Sequence changes in a minibinder against a Suppressor of fused-like protein

The target is a Suppressor of fused-like domain-containing protein from Bacilli, possibly just one domain of it. Its binding site spans helices, strands and loops, mixing hydrophobic patches with charged side chains. The 63-residue binder meets this surface with two helices and their flanking loops.

Target sequence: MALMQDNQQIAKHILENVGGQPKVIKYRDANEASAIDIFMAENKPQLGVTTCATIGLSESSIGLVLGTGKELRTEFIGVYGNNFTKFPNIVSSCAFNIMNDNFLCRPGTVYPNVIDEYYKDTEMKHVLLTSPFLWENLTNIETESKVITWLLLIPISESELEYLNDNGSDALESLFEEEQIDIFDINRKSML

Starting binder: MDTLAGPYFSPEERAEAARNNARSDEEVEDRLRNWGRKYREKRDRWLRSAGLDPDDPNDPRRR

Modelled complex:
Amino acid sequence: MALMQDNQQIAKHILENVGGQPKVIKYRDANEASAIDIFMAENKPQLGVTTCATIGLSESSIGLVLGTGKELRTEFIGVYGNNFTKFPNIVSSCAFNIMNDNFLCRPGTVYPNVIDEYYKDTEMKHVLLTSPFLWENLTNIETESKVITWLLLIPISESELEYLNDNGSDALESLFEEEQIDIFDINRKSML
Amino acid sequence: MDTLAGPYFSPEERAEAARNNARSDEEVEDRLRNWGRKYREKRDRWLRSAGLDPDDPNDPRRR
């Protein structure tokens, strides 16, 4: 059993790709004895923005077994303006969906209504899980039993969720690129 | 909240990360400008890792 060794490998891989001066803070689910460690690097990838990421979410199954017999597992990563100090709470809530409730977890998955507990007056209500395109070298880690991937968490609005449902996640992400939305800003205006 | 950085990173690793702050703001800005292509490259890898076909838009497992 090498869960702490895996988690140390995960943490080091994140730090290599993100840089900065790391903090790790434990977040607990008040309803369960579950907890998740959250990596944080202030002012990365840029001044005024923080990167955070889970360490240990990949201890939980997402129900995917590869042809090699290895399990596919995931960690979460996100970026937020420094003033959004509760974004790590949103990330931990998303992690608990997997840990406690066996939620689906792939690019294009949306976790509904996870923002409102922390930010009530925003158009951003939901979290989109997508591939971690900001970090070229944040590649999969393969252990003897697991392949560990990353998913990037991006706040989206209700109308953006409706667009995704009507047109697919590729169409939504193309629109986001075209409009150059501010993914660091939970208070951004909805595209739609 | 508890702070737990010590179990994960040695002082040497923290110092190296601070020195090897090699990702530039320009690199991140480039990736934001190229979101669609970079996202698709990594999305395709993720889907193939899960045994899914990224070229089948009607695969219900992609939704």

All structures and mutation effects here come from computational prediction, not measurement. Each step mutates the current lead, the best binder so far.

Step 1. K38->Q/R43->L leaves predicted affinity about the same. On the binder's second helix, Q38 only grazes target F133, where lysine packed. L43 still rests on target P107 but loses the salt bridge to D170 and a backbone hydrogen bond to S131. New hydrogen bonds elsewhere, to target V24 and G20, may compensate. The starting binder remains the current lead.

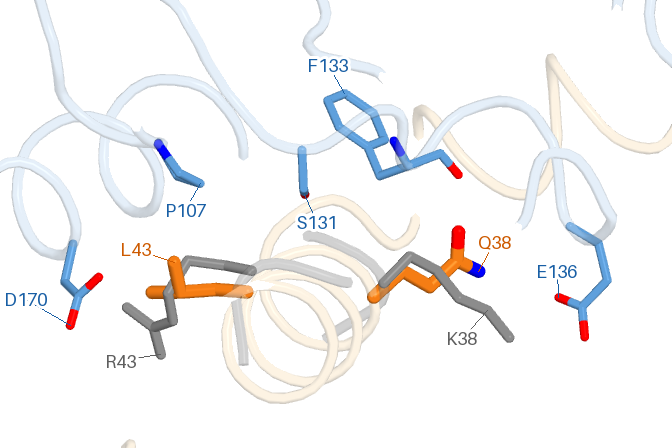
R43->L/K38->Q near target P107, S131, F133 and D170, with old side chains gray, new ones orange and target residues blue. Dashes in these pictures mark polar contacts in a single prediction; the discussion ignores those that don't recur across predictions.

Step 2. With R14->W/R62->L, predicted affinity decreases. Binder R14, in the first helix, packed against target P22, while R62, in the tail, paired with target D170. Both replacements remove a positive charge, and leucine cannot form that salt bridge. The variant cannot be placed reliably, so the cause remains uncertain, and neither mutation is kept.

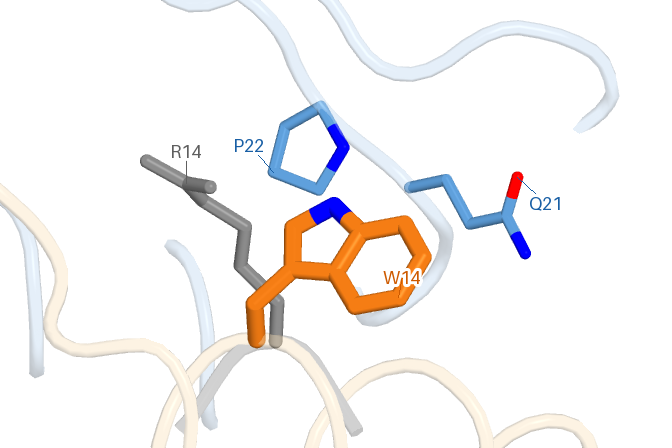
R14->W beside target Q21 and P22.

Step 3. Y8->G/N34->D lowers predicted affinity. Y8, in the binder's opening loop, nestled among target M4, N7, Q8, A11, V24 and I55 and hydrogen-bonded to D37. Binder N34, in the second helix, merely brushed target E177. Losing the aromatic ring to a flexible glycine is the likelier cause, although the mutations come together and the variant has no dependable modelled position. Both are dropped.

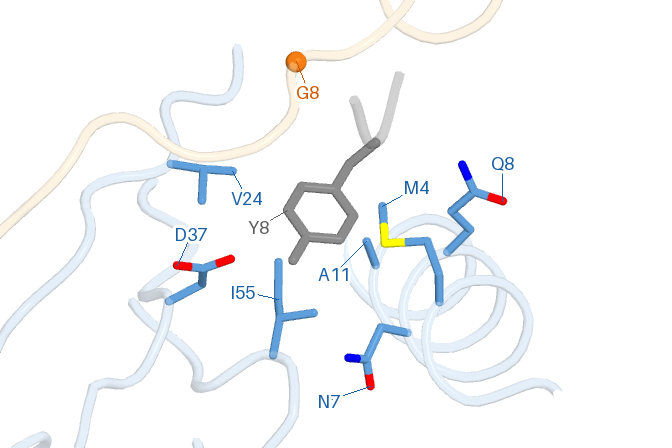
Y8->G laid onto the earlier design's pose, among target N7, Q8, A11, V24, D37 and I55.

Step 4. After R23->P/K42->A, predicted affinity increases. P23, in the loop between the binder's helices, packs against target W135, whereas arginine made only glancing contacts. Proline may also stiffen this loop. In the second helix, A42 touches target S131 but gives up lysine's hydrogen bonds to the backbone of target W135 and E136. Neither mutation can be credited alone, and the pair becomes part of the current lead.

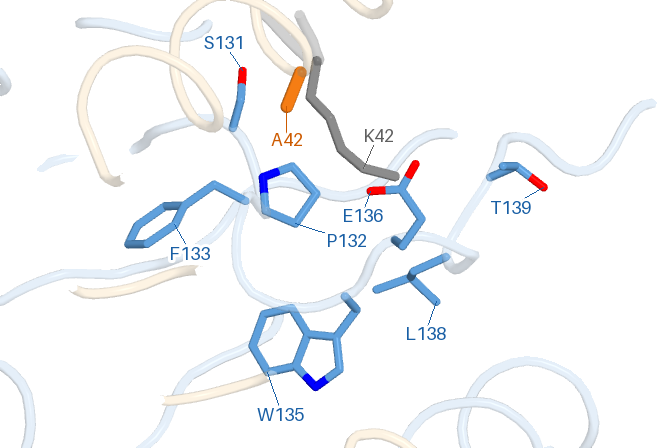
K42->A next to target S131, P132, W135 and E136.

Step 5. V28->S/A42->I decreases predicted affinity. In the binder's second helix, the small, polar S28 loses most of valine's contact with target P45. I42 reaches more of the target's S131–F133 loop, but binder R31 loses its hold on target F133. Either weaker hydrophobic packing or crowding by the branched isoleucine could be responsible. The current lead stands.

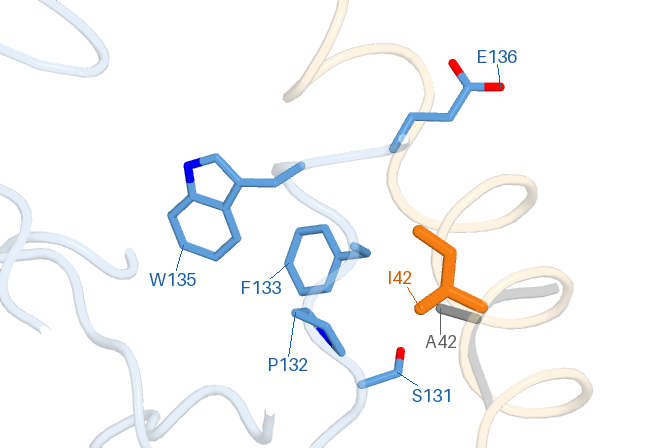
A42->I against target S131, P132 and F133.

Step 6. W46->M/R62->E makes little difference to predicted affinity. W46, in the binder's second helix, lay against target L72, R106, P107 and L151 and hydrogen-bonded to T149. Methionine instead packs against target T149 and N140, making a backbone hydrogen bond to the latter. Binder position 62 by now only skims target R106, with either charge. The contacts do not explain why so much lost packing is tolerated. Neither mutation is retained.

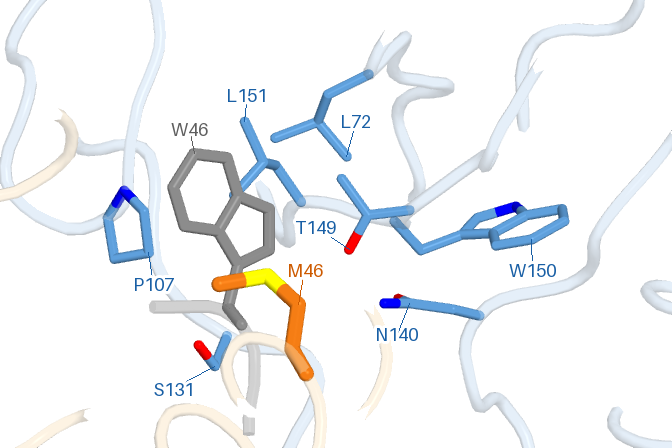
W46->M among target L72, P107, N140, T149 and L151.

Step 7. With E13->D/A22->G, predicted affinity holds steady. Aspartate in the binder's first helix keeps the salt bridge to target K12, suggesting that either acidic side chain can reach it. Position 22, in the connecting loop, has little contact with the target before or after. The current lead is unchanged.

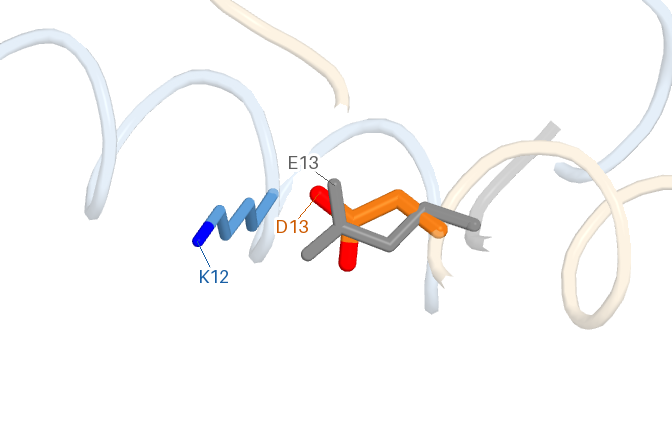
E13->D beside target K12.

Step 8. L4->Y/A18->Q leaves predicted affinity roughly level. In the binder's opening loop, Y4 loses leucine's backbone hydrogen bond with target V24 and its close packing against V24 and K26. In the first helix, the longer Q18 reaches target Q21, while binder M1 and A5 gain contacts too. These changes may cancel out, and the pair is set aside.

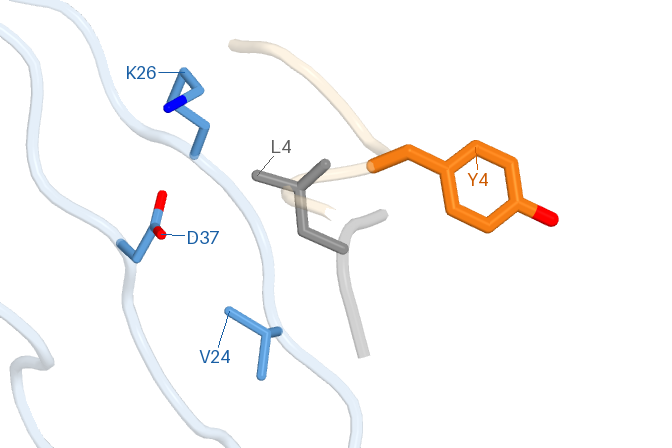
L4->Y near target V24, K26 and D37.

Step 9. A22->R/R31->A has no appreciable effect on predicted affinity. Binder R22 stays at the fringe of the interface. In the second helix, A31 still contacts target F133 and L134 but loses arginine's hydrogen bond to the F133 backbone and its salt bridge to E136. Binder K38 now pairs with that glutamate, possibly covering the loss. Neither mutation carries forward.

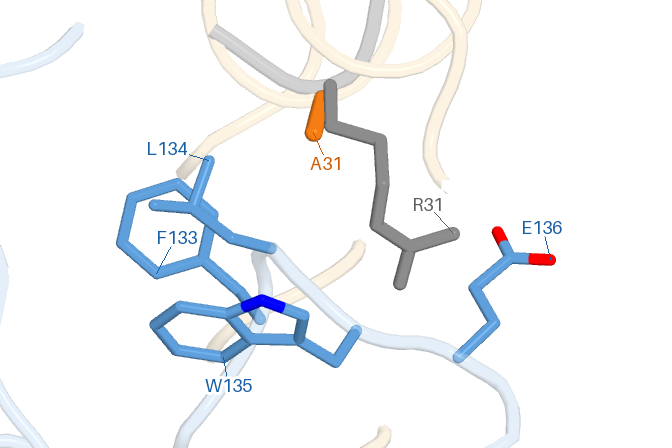
R31->A facing target F133, L134 and E136.

Step 10. With N21->Y/R31->Y, predicted affinity decreases sharply. Binder N21, in the connecting loop, lightly touched target K44, and R31 engaged target F133, L134 and E136. Since alanine was tolerated at 31, poor accommodation of a bulky ring at either position seems likelier than simple loss of charge. No trustworthy pose is available to confirm this, and the variant is discarded.

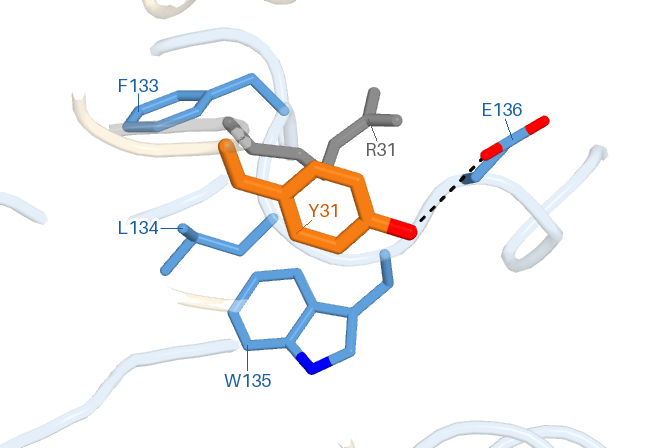
R31->Y alongside target F133, L134, W135 and E136.

Step 11. E13->D/L32->R reduces predicted affinity. Binder D13 again keeps its salt bridge, so its tolerance in step 7 points toward position 32, in the second helix. Leucine there packed against target L134, I183 and F184. Arginine retains only F184 of these, though it hydrogen-bonds to the backbone of target I181. A charge probably suits this hydrophobic patch poorly. The current lead stays.

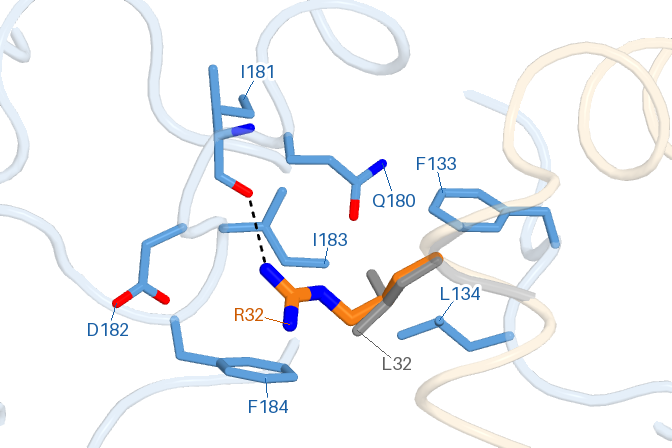
L32->R among target L134, I181, I183 and F184.

Step 12. S49->L/D59->W increases predicted affinity. Late in the binder's second helix, L49 trades serine's hydrogen bond to target N140 for packing against L66 and L72. In the tail, W59 makes a backbone hydrogen bond to target R106, where aspartate had no lasting contact. Binder W46 also gains target L64 while losing L151. Better coverage of this leucine-rich surface may contribute, and both mutations enter the current lead.

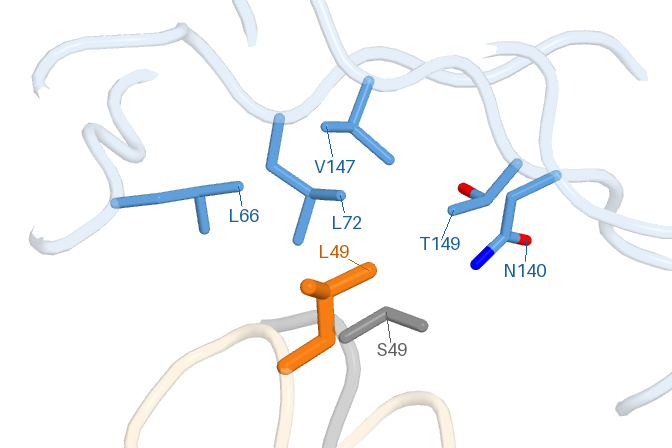
S49->L near target L66, L72 and N140.

Step 13. With P7->E/A42->K, predicted affinity increases. In the binder's opening loop, E7 keeps the same backbone hydrogen bond to target Q8. The restored K42 packs against target P132 and hydrogen-bonds to the W135 backbone, as suits a long chain ending in an amine. This hints that step 4 gained despite losing lysine, though neither step isolates it. Both mutations are kept.

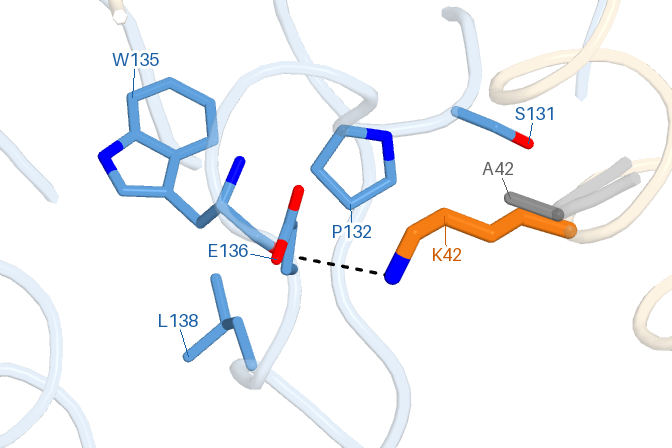
A42->K beside target S131, P132, W135 and E136.

Step 14. V28->L/R63->F raises predicted affinity. Binder L28 keeps contact with target P45 and extends to Q46. At the tail's tip, F63 lies against target L64 and R106, where arginine had only fleeting contacts. A neutral ring plausibly fits beside leucine and arginine better than another positive charge does. The gain belongs to the pair, which joins the current lead.

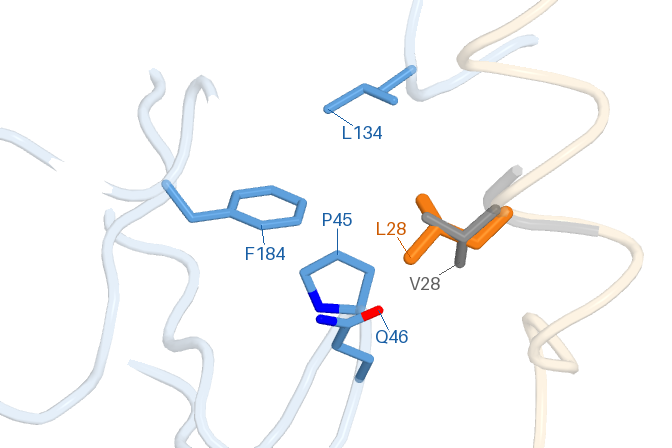
V28->L with target P45, Q46, L134 and F184.

Step 15. After L49->E/F63->R, predicted affinity decreases. Binder L49 is only loosely engaged in the current lead, and glutamate there gains a hydrogen bond to target N140. R63 forfeits the packing against target L64 and R106. That loss may explain the decline, though a charge near target L66 and L72 could also matter. Neither mutation is adopted.

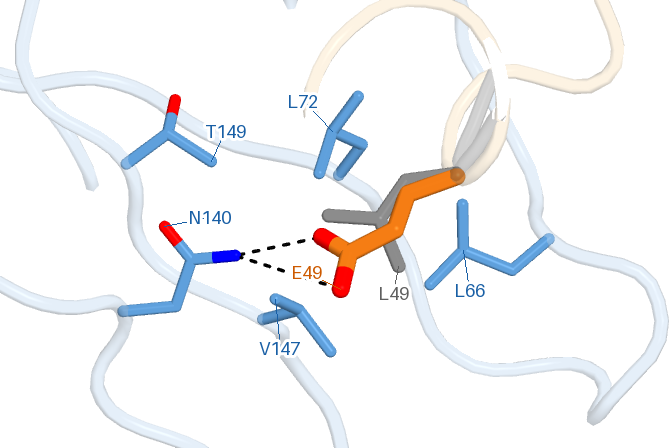
L49->E near target L66, L72, N140 and T149.

The best design is the one from step 14, with predicted affinity far above the start. Its net mutations are P7->E/R23->P/V28->L/S49->L/D59->W/R63->F.

Final binder: MDTLAGEYFSPEERAEAARNNAPSDEELEDRLRNWGRKYREKRDRWLRLAGLDPDDPNWPRRF

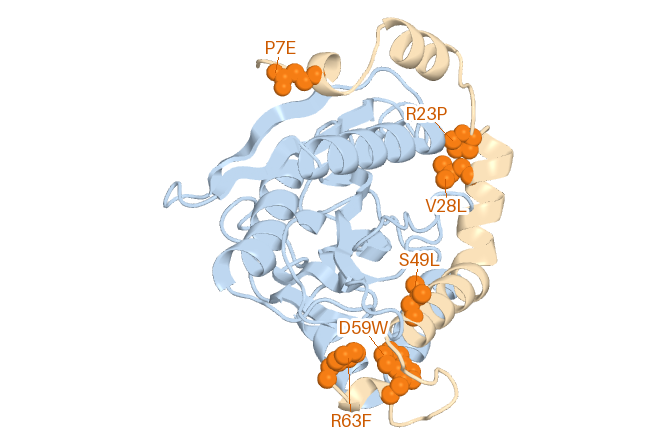
The final complex, with the target pale blue, the binder pale orange and side chains that differ from the start as orange spheres.

The predictions favor a binder that covers several separate hydrophobic patches. Aromatic binder residues Y8 and F9 cover the target's N-terminal region, while binder W35 and Y39 combine packing with hydrogen bonds to target E173 and D170, respectively. Of these four, only Y8 was varied. The favored designs also have leucines at binder positions 28, 32 and 49, proline at 23, a lysine at 42 that reaches the target backbone, and aromatics at 59 and 63, although all this evidence comes from paired mutations. Binder W46 packs broadly, yet methionine is tolerated, as is either acid at 13. The predictions argue against the pairs that strip the ring from 8, put serine at 28 or arginine at 32, place charges at 49 and 63, make 14 and 62 hydrophobic or, above all, put tyrosines at both 21 and 31.